# Reading a nanobody interface with a bacterial cytoplasmic protein

A loop tyrosine is the landmark of this site: in the starting model, all three CDRs of the nanobody reach it, as does the framework. The target is a bacterial cytoplasmic protein, or possibly one domain of it, and the binder is a 120-residue VHH. Every structure and outcome here is a computed prediction, untested by experiment.

Target: MSRTCDSSMHRSRLLASQTAVCYYCFAEFPPSAISEWCDAIGEEQGQTAICPQCSVDAVVGFNGPVDAAWVQAAHQKGFG

Starting binder: QLQLQESGPGLVKPSETLSLTCTVSGGSDIWYYAIWGWIRQPPGKGLEWIGHINYSGIAHYNPSLENRVTISVDTSKNQFSLKLSSVTAADTAVYYCARHDFRYGGDSHRGQGTLVTVSS

Structure prediction before any mutation:
């Protein structure tokens, strides 16, 4: 399994990943496409990515191939 | 408890508009802090996100569908709707409406789904 991080508080690991995936809307995008972040503490920058396609904070990272079965299962578990 | 139920024609002709309504019942204070979405599952394939809308009418759509899709909300009728224009056989799928509450500890709900077949 090549998943690099959980869906929250993951800014550094996600930005270091090859591919970001939203398991709510299934979009795949480079981490550089992420323009909004939430879960800031005080004046810190946000630590949790917001999906640029759907605006939901269900984003994880992958190195190597995206595990589509895992992504479908994560959607079902979190949103089914 | 909160329930979502899809309704609309199960058979749509090619080139016409697929139109579904999701009726929401139960629950209190349900329209705020949530997005209201449509997803579908074509036969033998995984789930595909169509789009979602909040109570004030701000919508996001799957880019592959966005020029053919409209999601609308009518809180006074406890309904939100999907219109998908210019359908083809590729739009045959089970369609689900869904609600996701983004508050800490918030819930997700999904309808039972309705099969829409696009056929002559």

Numbering is sequential along each chain, with no antibody scheme. The tyrosine is target Y24, and the site also includes a loop from Q53 to V56 and a helix carrying Q76, G78 and F79. Each step makes substitutions in the template, meaning the best binder so far, and is ranked against it.

## Around the target's tyrosine and helix

Step 1 combines I35W with H100I and ranks lower. In the template, I35 in CDR1 rests against target Y24, while H100 in CDR3 meets both Y24 and F79. The variant has no reliable pose, so the extra bulk at 35 and the lost ring at 100 are both possible causes.

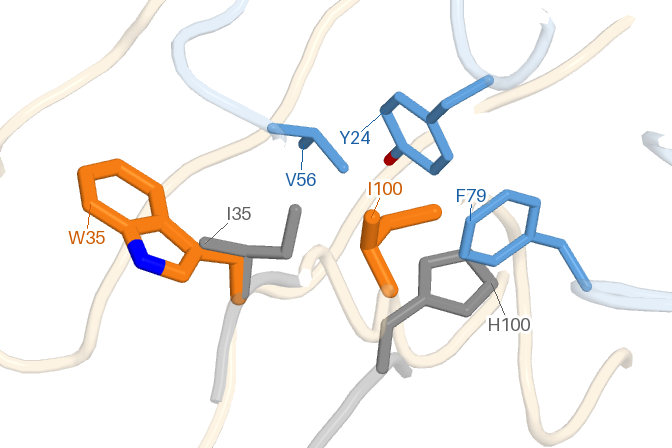
I35W and H100I overlaid on the template pose by target Y24, V56 and F79, with old side chains gray, new ones orange and target residues blue. Only one of the repeated predictions is pictured each time, with dashes for its possible hydrogen bonds; a bond that most other predictions lack is treated as absent in the text.

In step 2, S56Y with H100L is expected to hurt. Binder S56, in CDR2, has no lasting target contact, and the variant cannot be placed confidently. Another aliphatic replacement for H100 hints that its ring matters, though neither is tested alone.

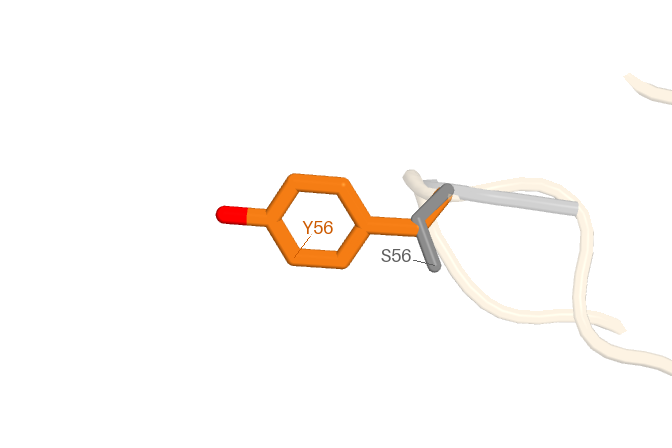
S56Y overlaid on the template pose, with no target residue close enough to draw.

S108Y alone, step 3, ranks lower. This CDR3 serine hydrogen-bonds to the backbone of target G78 and lies against F79. With tyrosine the pose becomes uncertain, plausibly because a large ring cannot fit so near the helix.

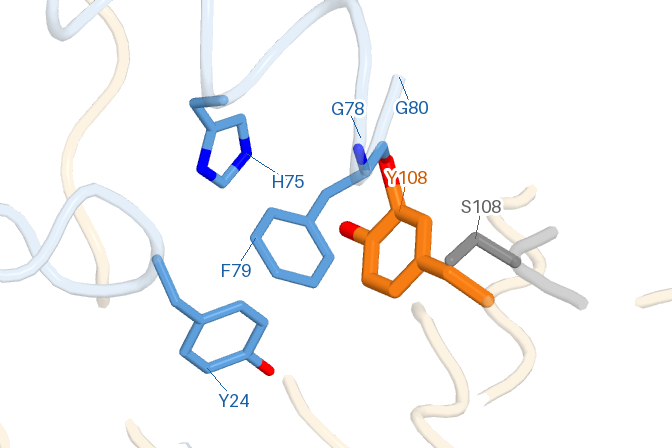
S108Y beside target Y24, H75, G78, F79 and G80.

Step 4 pairs H60L with S108V and is expected to hurt. H60 in CDR2 touches target C54 and hydrogen-bonds to S55. Neither new side chain can form the hydrogen bond its predecessor makes, which may be why no dependable pose emerges.

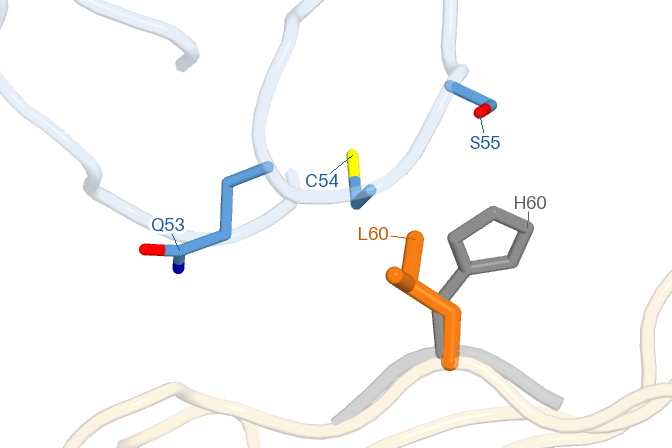
H60L overlaid on the template pose near target Q53, C54 and S55.

H52F with S108Y ranks lower in step 5. H52 in CDR2 nestles against target Y24 and C54, hydrogen-bonding to the former and to the latter's backbone. Phenylalanine cannot supply those bonds, but S108Y already unsettles the pose alone, so the uncertain placement here says little about position 52.

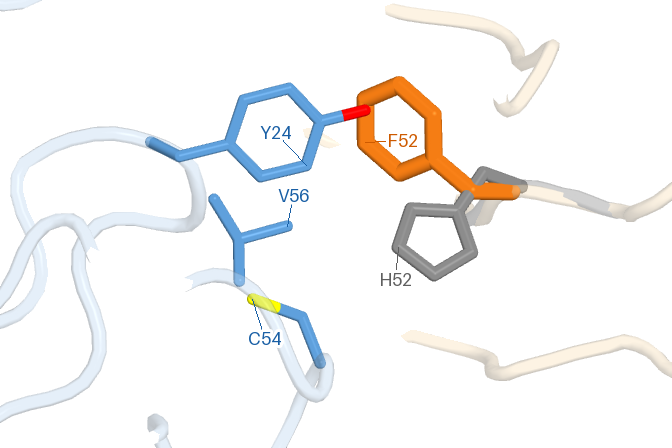
H52F overlaid on the template pose near target Y24, C54 and V56.

Step 6, I35F with S108N, ranks far higher and becomes the template. N108 keeps the hydrogen bond to the target's G78 backbone but leaves F79, and F35 has no persistent contact where isoleucine touches target Y24. These contacts do not explain the large gain, and neither substitution can take sole credit.

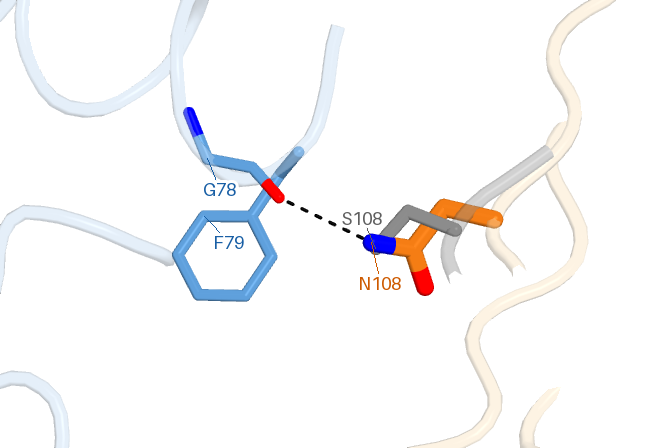
S108N beside target G78 and F79.

## The CDRs along target C54, V56 and F79

H60W, in step 7, is expected to hurt badly. The histidine sits against target C54 and bonds to S55, whereas the tryptophan variant has no trustworthy placement. A fused double ring may be too bulky beside this loop.

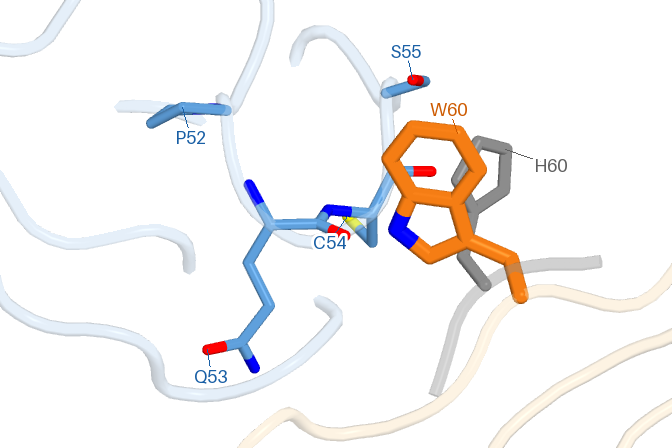
H60W overlaid on the template pose along target P52, Q53, C54 and S55.

Step 8 brings F102Y and N108S, ranks higher, and carries both forward. F102 in CDR3 touches target Y24, V56 and F79, but Y102 holds no steady contact. The restored S108 trades the G78 hydrogen bond for contact with F79. The contacts leave the gain unexplained, although a favorable ranking evidently does not require N108.

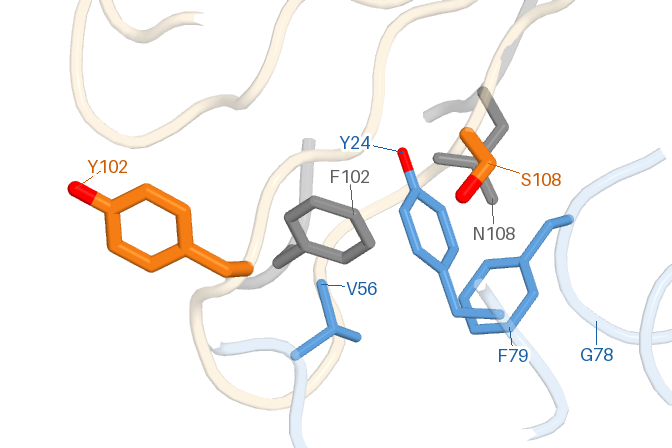
N108S and F102Y with target Y24, V56, G78 and F79.

H100Q with S108M ranks far lower in step 9. The template's H100 now lies against target Y24, V56 and F79, with S108 also on F79. Glutamine keeps polarity without a flat ring, and methionine needs more room than serine. Either could account for the unresolved pose.

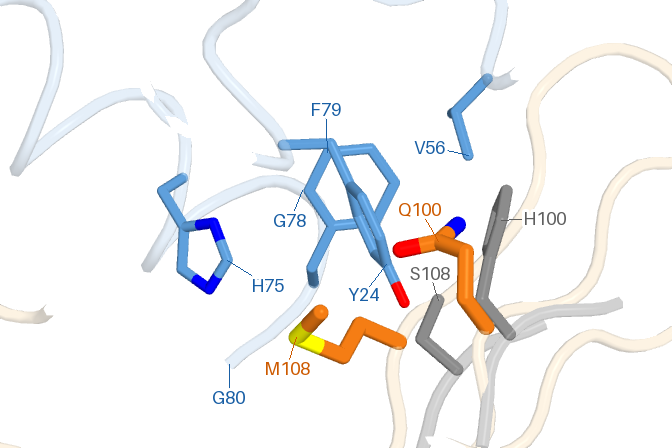
H100Q and S108M overlaid on the template pose near target Y24, V56, G78 and F79.

In step 10, F35Y with S108R is expected to hurt greatly. In this template F35 reaches target V56 and S108 meets F79, but the variant has no credible pose. A long, charged arginine may crowd the helix, though the added hydroxyl at 35 cannot be excluded from this pair alone.

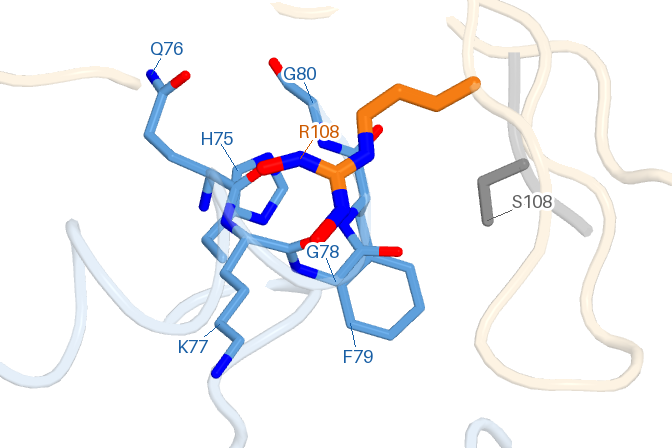
S108R beside target residues H75 through G80.

Step 11 makes F35N alone and ranks far lower. Where phenylalanine leans on target V56, asparagine only grazes V56 and Y24. A short polar amide is probably a poor substitute for a broad ring against valine's nonpolar surface.

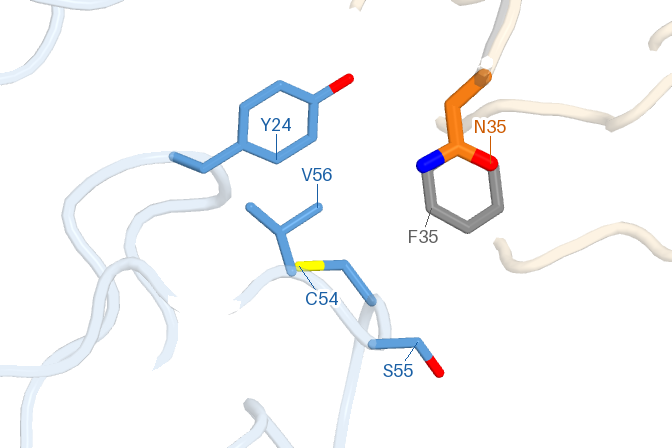
F35N with target Y24, C54, S55 and V56.

## CDR3, CDR2 and the target's loops

Y104R, step 12, is expected to help and joins the template. The CDR3 tyrosine has no regular partner, while arginine lies along target D39 and forms salt bridges with D39 and D57. Pairing a positive charge with these aspartates appears to outweigh the loss of binder H52's contact with target Y24.

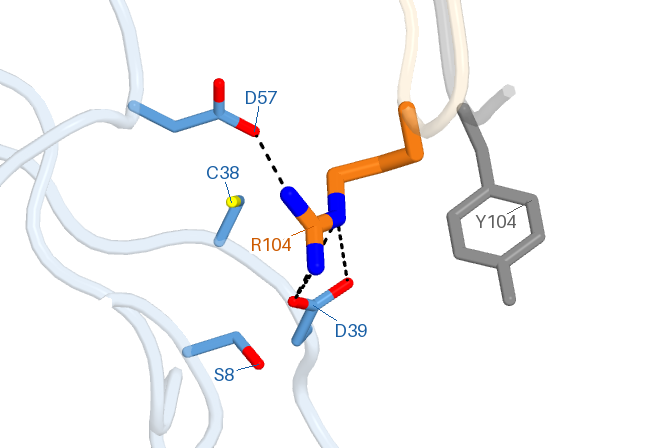
Y104R with target S8, C38, D39 and D57.

Step 13, H60Q with R104S, ranks far lower, and its pose is uncertain. Serine lacks the reach and charge that R104 offers target D39 and D57, while glutamine replaces the ring resting on target C54. Their separate costs are unknown.

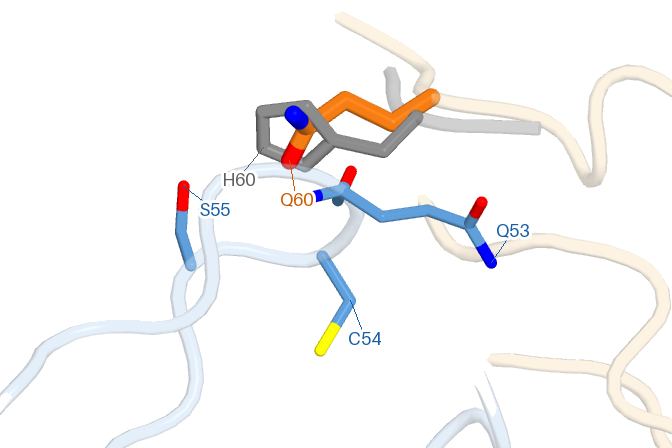
H60Q overlaid on the template pose near target Q53, C54 and S55.

On its own in step 14, H52F is expected to hurt severely. H52 touches target C54 and hydrogen-bonds to its backbone, and the variant cannot be placed reliably. Since phenylalanine is also aromatic, histidine's polar nitrogens or smaller size are probably what this position needs.

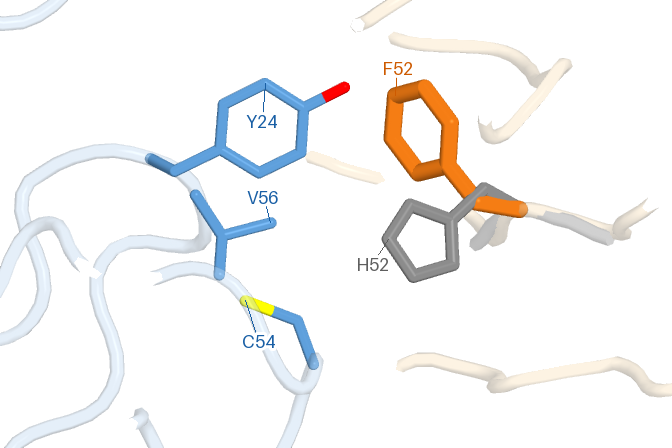
H52F superimposed on the template pose beside target Y24, C54 and V56.

R104H with S108W ranks far lower in step 15. Histidine is shorter than arginine and mostly neutral, so it seems ill suited to target D39 and D57. Tryptophan adds considerable bulk where serine meets target F79. With no dependable pose, both remain suspects.

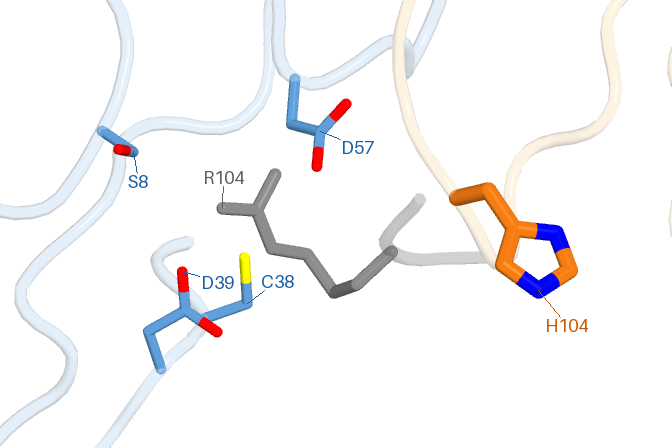
R104H overlaid on the template pose near target S8, C38, D39 and D57.

Step 16 joins H52V to H100M and is expected to hurt greatly. Valine's side chain cannot reproduce H52's bond to the target C54 backbone, and methionine offers no ring to Y24, V56 and F79. The pose is again unresolved, as in every other variant replacing either histidine.

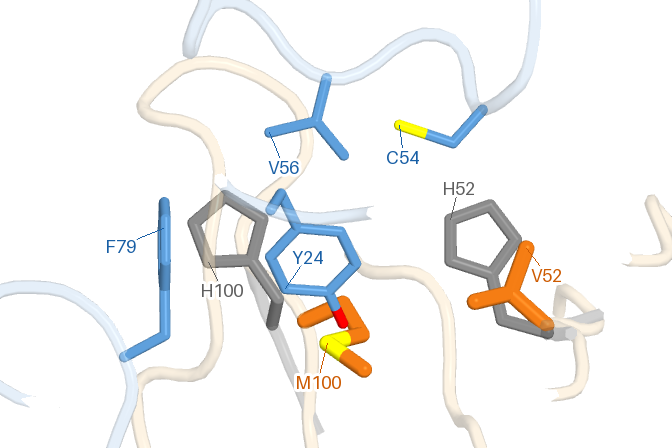
H52V and H100M overlaid on the template pose near target Y24, C54, V56 and F79.

## CDR1 and CDR3 around target V56 and D57

F35Y with D107G, step 17, ranks about level, so the template stays. Y35 keeps the contact with target V56 but loses the one F35 now makes with S55, while binder H52 regains target Y24. Position 107 in CDR3 has no steady partner either way. Unless glycine compensates, tyrosine seems tolerated at 35, pointing to S108R as the likelier problem in step 10.

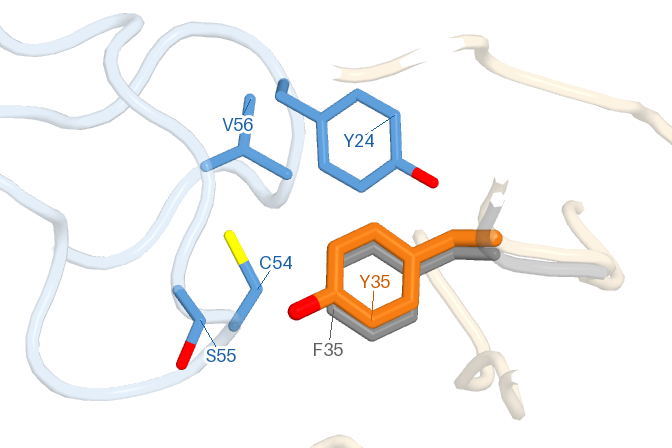
F35Y with target Y24, C54, S55 and V56.

Step 18 pairs F35Y with R104Y and ranks lower. Y35 again keeps only target V56, and Y104 gives up the salt bridges without finding another partner. New hydrogen bonds, from binder H60 to the target C54 backbone and binder R110 to target Q76, do not make up the difference. Steps 12 and 17 suggest that losing arginine is the main cost.

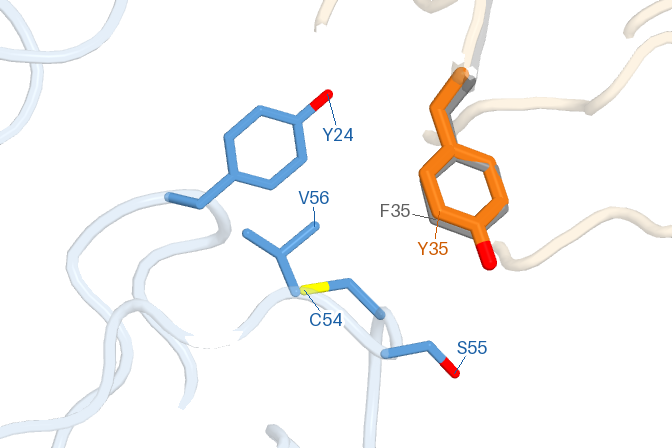
F35Y beside target Y24 and loop residues C54, S55 and V56.

R104I is expected to hurt in step 19. Isoleucine touches target D57 and makes a backbone hydrogen bond with it, but the salt bridges disappear. Binder F35 also stops resting on target S55, as does binder R110 on target H75. Contact alone apparently cannot replace charge pairing here.

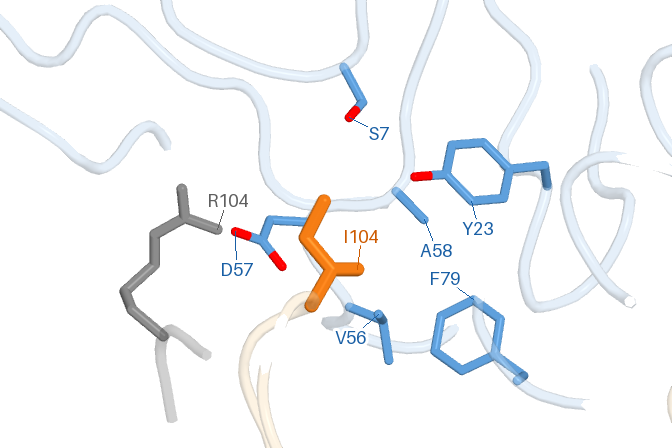
R104I, with the template overlaid on the new pose, near target Y23, V56, D57 and F79.

## What this target wants from a binder

The best design overall is the template from step 12. It carries I35F, F102Y and Y104R, ranks far higher than the start, and has a confidently predicted interface.

Final binder: QLQLQESGPGLVKPSETLSLTCTVSGGSDIWYYAFWGWIRQPPGKGLEWIGHINYSGIAHYNPSLENRVTISVDTSKNQFSLKLSSVTAADTAVYYCARHDYRRGGDSHRGQGTLVTVSS

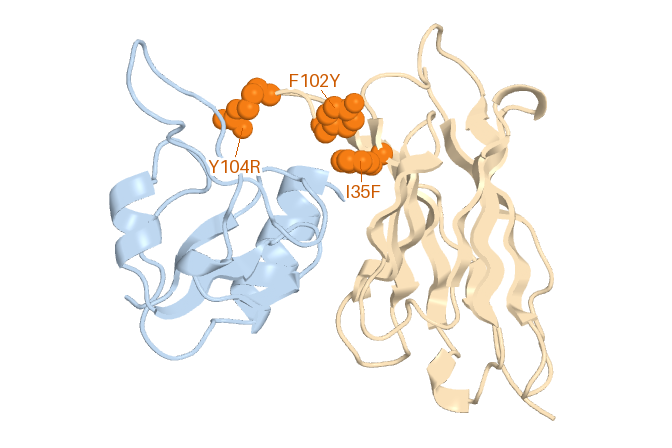
The final complex, with the target pale blue, the binder pale orange and side chains that differ from the start as orange spheres.

The predictions favor an aromatic ring at binder position 35 against target V56, and arginine at 104 between target D39 and D57. They also favor keeping the binder's histidines: H52 bonded to the target C54 backbone, H60 against C54, and H100 against Y24, V56 and F79. The case for H100 is less direct, because it is only ever changed alongside another residue. Position 108, beside target F79, appears to suit a small polar side chain such as serine or asparagine. Y102 is retained without a clear contact role.

The framework supplies much of the remaining modelled interface, although no step tests it. Binder W49 covers target Y24, C25, F26, Q53 and C54, and binder P63 meets Q53. Binder L47 lies against target F26, H75 and Q76, while binder R110 hydrogen-bonds to H75 and the F79 backbone.

The predictions argue against a small polar residue at 35, a nonpolar replacement at 52, bulky side chains at 60 or 108, and giving up the positive charge at 104.